Student: An arginine near the start of the target's chain has several acidic binder side chains gathered around it. The target is an ArsR family transcriptional regulator from Actinomycetes, and the design is a 63-residue minibinder.

Target: MTATDPRLRAMAHPVRLRMLSLMWSAPLSAAELARELDISHALASQHLRKLDTAGFVELVEVRAHRGGRERRYRTVRGTPLSDEQVGTPLVAESLAHNLRERAARRTRATAGVTTDAELWVAPEVWDDVRQRLAALMADLHDAAQVPHAPGTVRVGTTLMAFLLDEPTPAQSSRA

Starting binder: MTADEIDEKLERYVDRLERGGRLTREEIEEAVFLIKEYIRMGHKVTALIIKRDIEELLEEQAQ

Backbone model:
Amino acid sequence: MTATDPRLRAMAHPVRLRMLSLMWSAPLSAAELARELDISHALASQHLRKLDTAGFVELVEVRAHRGGRERRYRTVRGTPLSDEQVGTPLVAESLAHNLRERAARRTRATAGVTTDAELWVAPEVWDDVRQRLAALMADLHDAAQVPHAPGTVRVGTTLMAFLLDEPTPAQSSRA
Amino acid sequence: MTADEIDEKLERYVDRLERGGRLTREEIEEAVFLIKEYIRMGHKVTALIIKRDIEELLEEQAQ
């Protein structure tokens, strides 16, 4: 059994993935993360240290705060893992969990996007679609404001799209 | 123990193992117990992820 990359292990956790998403467009402290995720401050701090040690977040601000200093972190652009490494079954399991949890909280009677497909397309069609999907998600992330900012809506997204392996043709013995 | 306290303790075991530390027999038995409790409380996916992390780290130390 091949040992899991420690950085992949740090990322492959439902809570830590949510933390990375929250810190993408705005720096947040452990206290802010704990409130947003409805977990203890101690647990949020522990997860944040794991992400920091693995190189996924960076300290960007220290504020004076009653009783000490508040450290605020932001998700580093350009994750230290390649897309191929992130797309492993280990990360996929955490994303699936987050998808399920978010779907249970979907606002009824509002527009959304739902798709599920296994398709055969020309390679250039896939290259174009992949790039457009990445750009759309980047636009969404770039438009994100601090949590609960007035006039915003809370959007949950989970996306994986990738090429599938071609199986070795099996010899058919009948129809 | 609350669900968060269980997660915190299990993650501290993972942290120790990642830094090259060891778990005692009693600590391994506690980790097994806490994983089962975390599953019972409805946190199966997270519990199994932590279980796998601990198992992989222990296997790495045996090499």

Tutor: That is target Arg9, and the binder meets the site with helices 1 and 3. All structures and binding effects here are computed from a model of the interface rather than measured. Each step mutates the template, meaning the best design so far.

Student: Binder Asp7 in helix 1 rests against target Leu43, and Ile49 in helix 3 against target Pro14. Is Asp7Ala/Ile49Val a good idea for binding?

Tutor: A bad idea; predicted binding drops, and the model cannot place the binder reliably. Both side chains shrink and may no longer reach their partners, but either could be responsible.

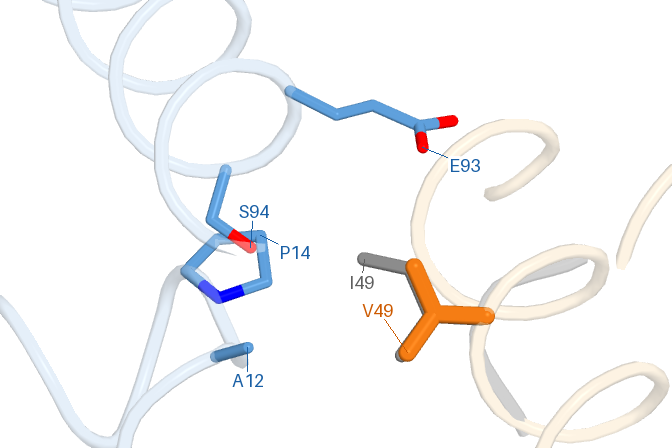
Ile49Val laid onto the template's pose near target Pro14, Glu93 and Ser94, with the old side chain gray, the new one orange and target residues blue. Dashes in these pictures mark polar contacts in a single prediction; some don't hold up in repeat predictions, and the text doesn't count them.

Student: How should Ile49His/Glu59His rank against the template? Ile49 touches target Pro14, while Glu59, also in helix 3, has no lasting contact.

Tutor: Below it, by prediction. His49 touches target Pro14, Glu93 and Ser94, His59 stays free, and binder Glu56 loses its salt bridge to Arg9. A polar ring may suit the proline less than isoleucine does, though the mutations aren't separated.

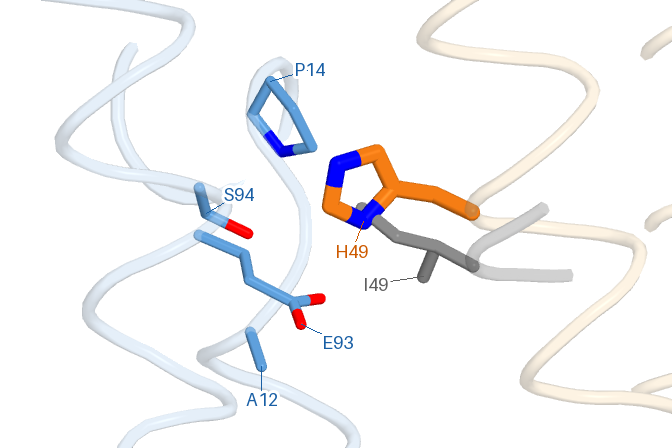
Ile49His beside target Pro14, Glu93 and Ser94.

Student: Arg12 in helix 1 only grazes target Gln46. After Arg12Pro, how well does the design bind?

Tutor: Probably far less well, and no dependable pose emerges. Proline lacks the backbone NH that a helix needs, so it likely distorts helix 1 amid its contacts with the target.

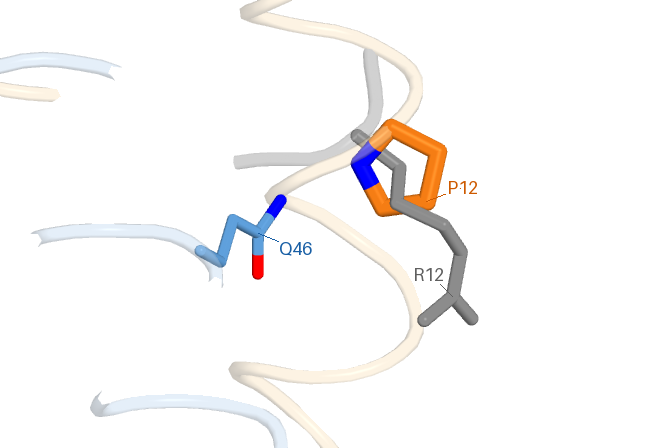
Arg12Pro laid onto the template's pose near target Gln46.

Student: Glu18 in helix 1 forms salt bridges with target Arg9 and Lys50, and Asp53 in helix 3 pairs with Arg9. Is Glu18Asn/Asp53Asn a poorer binder?

Tutor: No, it is predicted to be equivalent, so the template stays. Asn18 just brushes Arg9, while Asn53 hydrogen-bonds to it. Binder Asp7, Glu8 and Glu11 gain contacts with target His13, Gln46 and Lys50 respectively, perhaps offsetting the lost charge pairs.

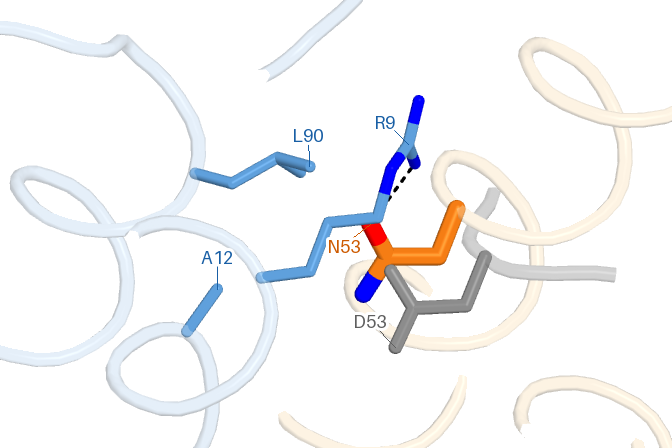
Asp53Asn with target Arg9, Ala12 and Leu90.

Student: Glu60 in helix 3 lies against target Ala3 and forms a salt bridge with Arg9. Is Glu60Asp a good idea?

Tutor: Neither good nor bad; modelled binding holds steady. The shorter acid keeps Ala3 but loses Arg9, and binder Arg52 loses its bridge to target Glu93. Other acids near Arg9 may make this one dispensable.

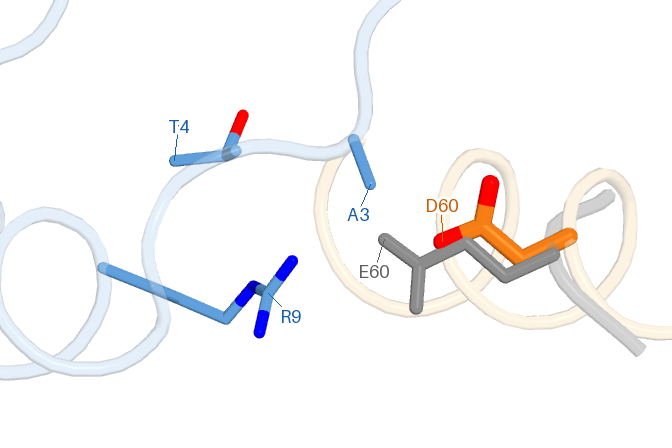
Glu60Asp with target Ala3, Thr4 and Arg9.

Student: Asp7 touches only target Leu43. Where does Asp7Glu rank?

Tutor: Above the template in the predictions, and it becomes the new template. Glu7 keeps Leu43 and hydrogen-bonds to target His13 and His47. One extra methylene apparently brings the carboxylate within reach of both rings, outweighing the loss of binder Glu56's bridge to Arg9.

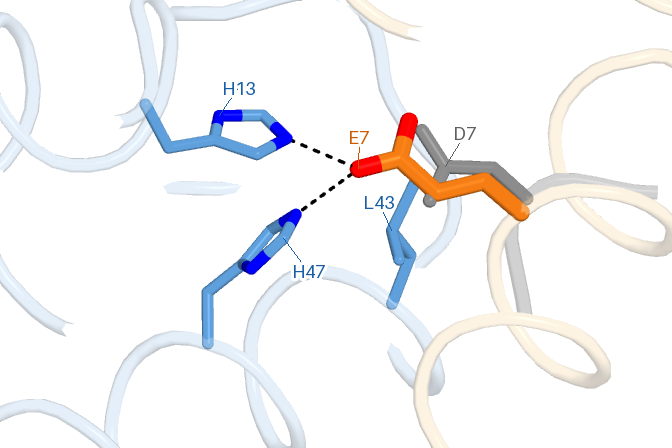
Asp7Glu with target His13, Leu43 and His47.

Student: With Glu7 contacting those histidines and Leu43, how well does Glu7Ile bind?

Tutor: Probably much less well, with no reliable placement on the target. Isoleucine might suit a leucine neighbour, but it cannot hydrogen-bond to histidines, which suggests that the polar tip matters.

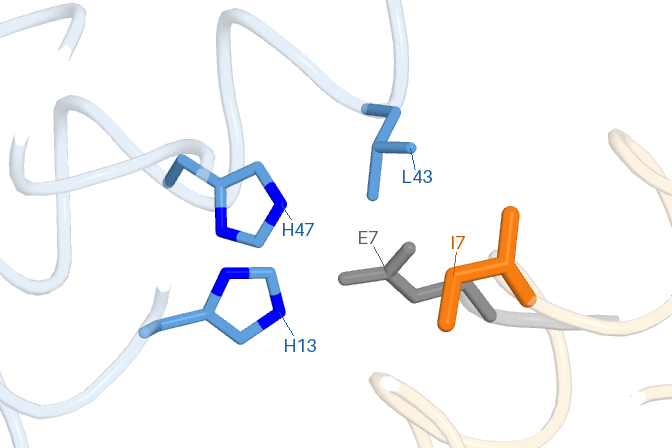
Glu7Ile with target His13, Leu43 and His47.

Student: Thr46 in helix 3 sits against target His13. Is Thr46Ile a poorer binder?

Tutor: No, the prediction is about equal, and the template keeps threonine. Ile46 touches target Pro14 as well as His13. Both side chains are beta-branched, and the hydroxyl seems unnecessary.

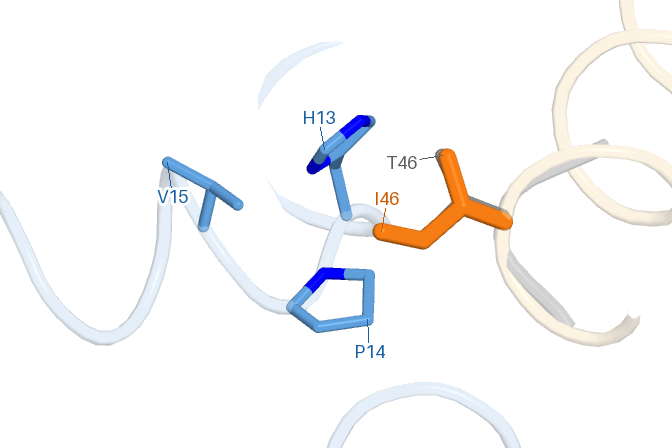
Thr46Ile with target His13, Pro14 and Val15.

Student: Is Glu7Met/Glu60Trp a good idea? Glu7 contacts target His13, His47 and Leu43, and Glu60 contacts Ala3, Arg9 and the backbone of Thr4.

Tutor: A bad idea; predicted affinity falls sharply. Met7 retains only Leu43, and Trp60 lies against target Thr2 and Ala3. Both positions lose their polar bonds. Losing the histidines fits the Glu7Ile result, but the tryptophan may contribute too.

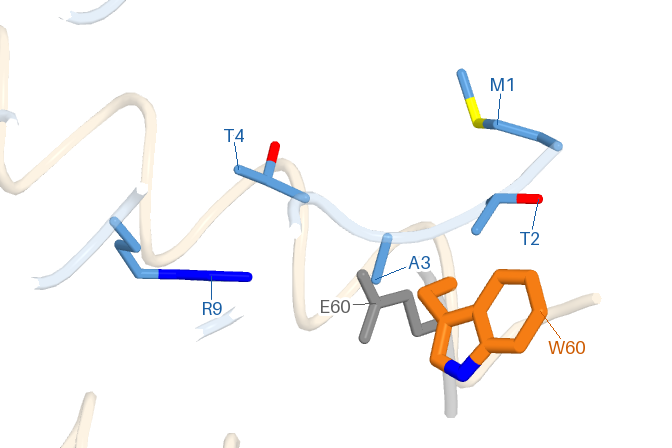
Glu60Trp with target Thr2, Ala3, Thr4 and Arg9.

Student: Arg52 in helix 3 leans on target Leu90 and forms a salt bridge with Glu93. How should Arg52Met rank?

Tutor: Below the template, as computed. Methionine preserves the Leu90 contact but has no charge for Glu93. Positive charge seems useful here, although the bridge itself disappears with Glu60Asp at no evident cost.

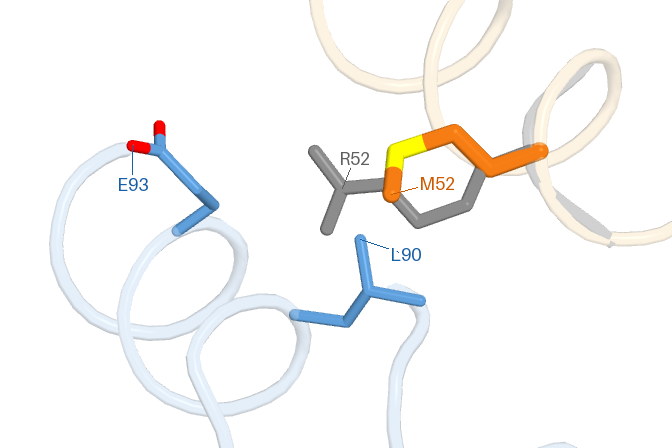
Arg52Met with target Leu90 and Glu93.

Student: In helix 1, Asp4 touches target Ile39, Ser40 and Leu43, hydrogen-bonding to the Ser40 backbone. Glu11 bridges to target Arg16 and Lys50 and touches His47. After Asp4Trp/Glu11Trp, how is binding?

Tutor: Probably far weaker, and the pose becomes uncertain. Two bulky rings replace acids that make polar bonds, so crowding and lost pairing are both plausible, at either position.

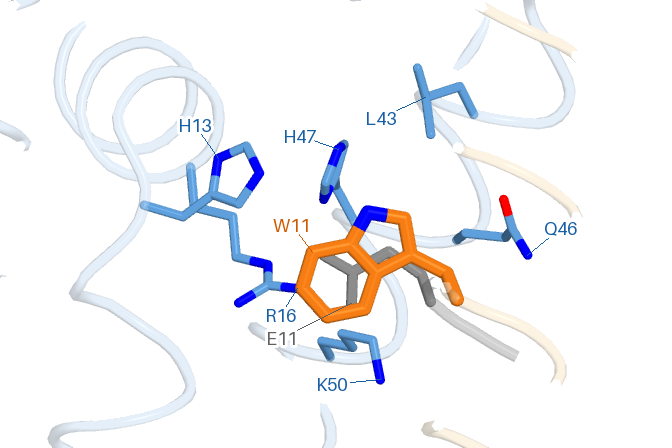
Glu11Trp with target Arg16, His47 and Lys50.

Student: Glu11 pairs with target Arg16 and Lys50, and Asp15, a turn along, also pairs with Lys50. Is Glu11Val/Asp15Ala a poorer binder?

Tutor: Yes, far poorer by prediction, with no trustworthy pose. These replacements are small, so lost charge is a likelier cause than crowding. The basic patch seems to need at least one of these acids.

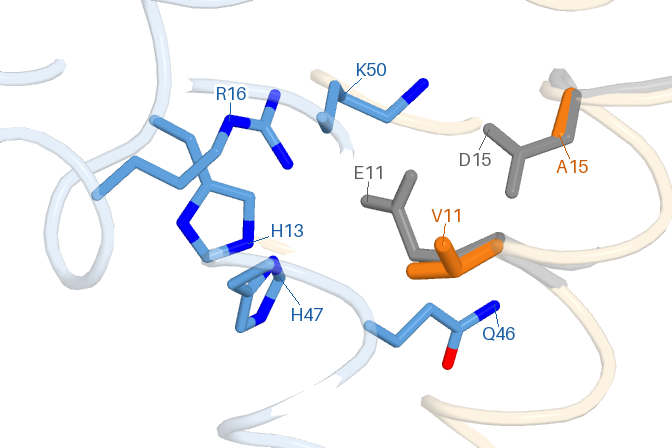
Glu11Val/Asp15Ala laid onto the template's pose near target Arg16, His47 and Lys50.

Student: Glu8 in helix 1 hydrogen-bonds to target Ser40, touches Ala42 and Leu43, and has a backbone hydrogen bond with Gln46. Glu56 in helix 3 hydrogen-bonds to target Thr4. Is Glu8Met/Glu56Asp a good idea?

Tutor: A good idea; predicted affinity rises, and both mutations enter the template. Met8 gives up the Ser40 bond, keeps the rest and adds packing against Gln46. Asp56 scarcely reaches Thr4, while binder Glu18 settles against Arg9. Methionine plausibly suits the nonpolar Ala42 and Leu43, though this step cannot divide the credit.

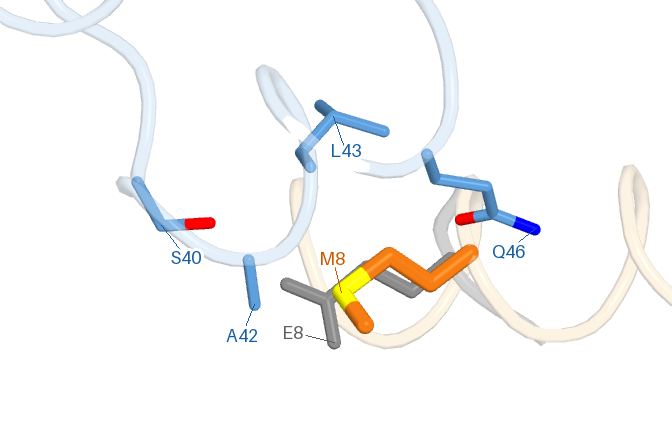
Glu8Met with target Ser40, Ala42, Leu43 and Gln46.

Student: Leu57 in helix 3 lies against target Arg9. Where does Leu57Ala rank?

Tutor: Below the template in the model. Alanine makes no lasting contact. Arginine has a long hydrocarbon stem beneath its charged tip, and leucine probably supplies a surface for it to rest on.

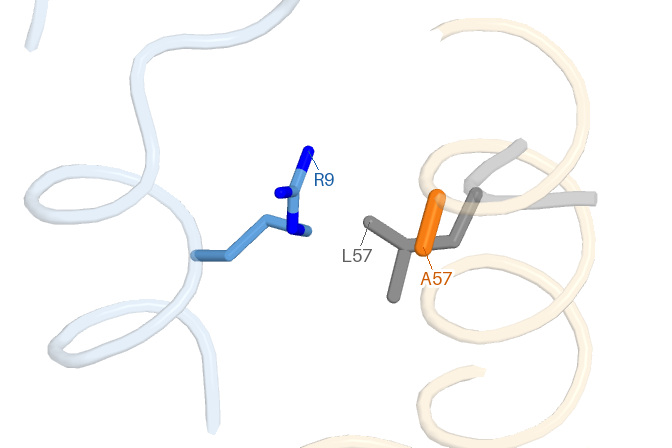
Leu57Ala beside target Arg9.

Student: Met8 covers target Ala42, Leu43 and Gln46, while Glu11 now pairs with Arg16 and touches His47. How well does Met8Ala/Glu11Lys bind?

Tutor: Probably far less well, and the model finds no convincing pose. Lysine would put positive charge beside Arg16, and alanine would strip away packing. Either or both could explain it.

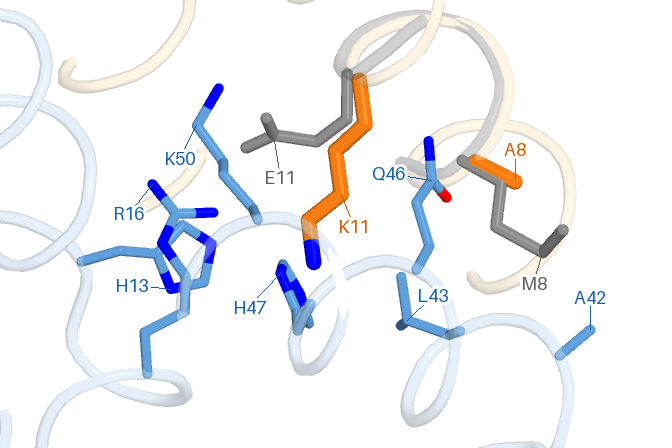
Met8Ala/Glu11Lys laid onto the template's pose near target Arg16, Ala42, Leu43 and His47.

Student: Met8 has those same contacts, and Lys51 in helix 3 has no regular partner on the target. Is Met8Glu/Lys51Leu a poorer binder?

Tutor: Yes, it is predicted to be poorer. Glu8 regains the Ser40 bond but stops packing against Ala42 and Gln46, and Leu51 makes no lasting contact. Binder Glu11 gains target Gln46 and Lys50, while Glu18 loses its packing against Arg9. This supports methionine at position 8, although Lys51Leu could act indirectly.

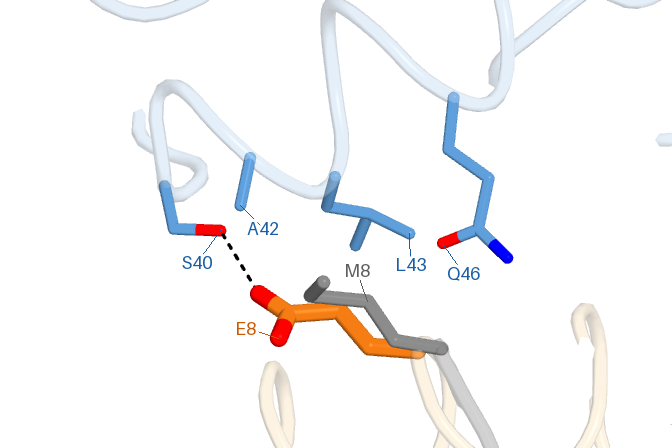
Met8Glu with target Ser40, Ala42, Leu43 and Gln46.

Student: Arg12 still only skims target Gln46. Is Arg12Gln a good idea?

Tutor: Neither, really; expected binding is unchanged, and so is the template. Gln12 skims Gln46 too. Since glutamine sits comfortably in helices, this suggests that proline's problem lies in the backbone rather than in losing arginine.

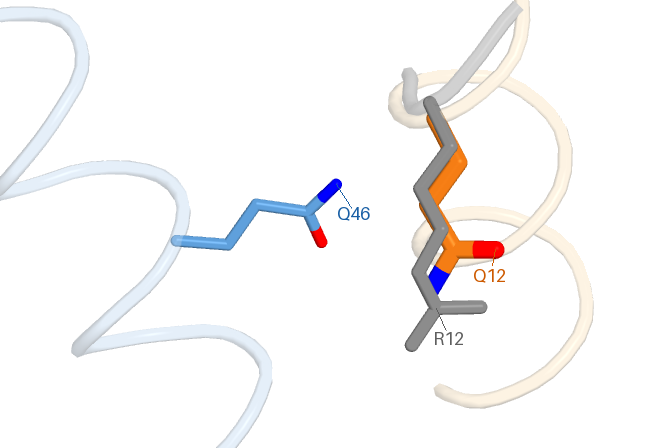
Arg12Gln beside target Gln46.

Student: Asp53 now rests against target Arg9 without a salt bridge, and Glu59 has no steady partner. How should Asp53Asn/Glu59Arg rank?

Tutor: Above the template, by prediction, so both mutations are kept. Asn53 still rests against Arg9, and Arg59 only brushes target Met1. Binder Asp4 loses contact with Ile39, and Glu11 with His47. These contacts don't explain the gain, and neither mutation is tested alone.

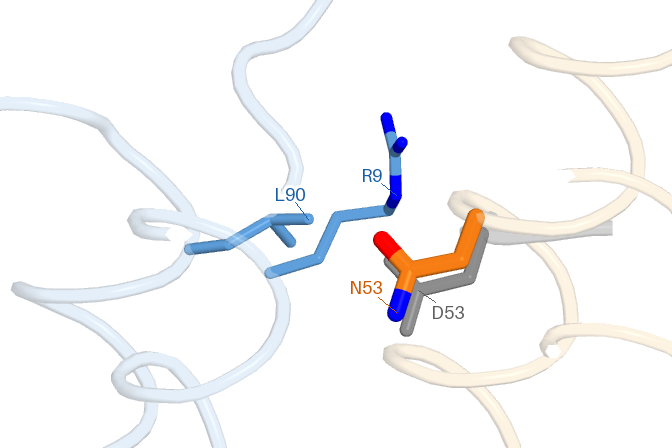
Asp53Asn with target Arg9 and Leu90.

Student: Which design is best overall?

Tutor: That last one, carrying Asp7Glu/Glu8Met/Asp53Asn/Glu56Asp/Glu59Arg. It is predicted to bind far better than the start, with a confidently modelled interface.

Final binder: MTADEIEMKLERYVDRLERGGRLTREEIEEAVFLIKEYIRMGHKVTALIIKRNIEDLLREQAQ

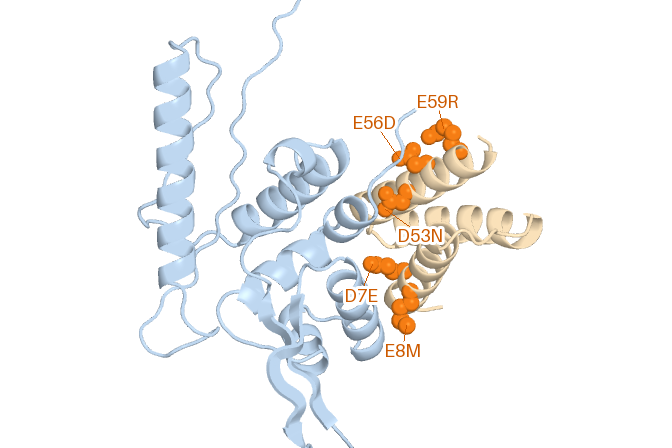
The final complex, with the target pale blue, the binder pale orange and side chains that differ from the start as orange spheres.

Student: So what does this target want from a binder?

Tutor: On helix 1, the predictions most clearly favor glutamate at position 7, long enough to hydrogen-bond to target His13 and His47. They also favor methionine at 8 against Ala42, Leu43 and Gln46, and acids at 4, 11 and 15 facing Ser40, Arg16 and Lys50, though that evidence comes from paired mutations.

On helix 3, they favor leucine at 57 against target Arg9, arginine at 52 beside Leu90 and Glu93, and, less certainly, isoleucine at 49 against Pro14. Position 46 accepts threonine or isoleucine. Not every acid around Arg9 seems necessary, since asparagine at binder positions 18 and 53, or a shorter acid at 60, is tolerated.

The predictions argue against proline within helix 1, nonpolar residues at 7, trimming 57 to alanine, and probably any loss of the acid at 11. Added hydrophobic surface looks helpful only where it meets nonpolar target atoms and spares the key polar bonds.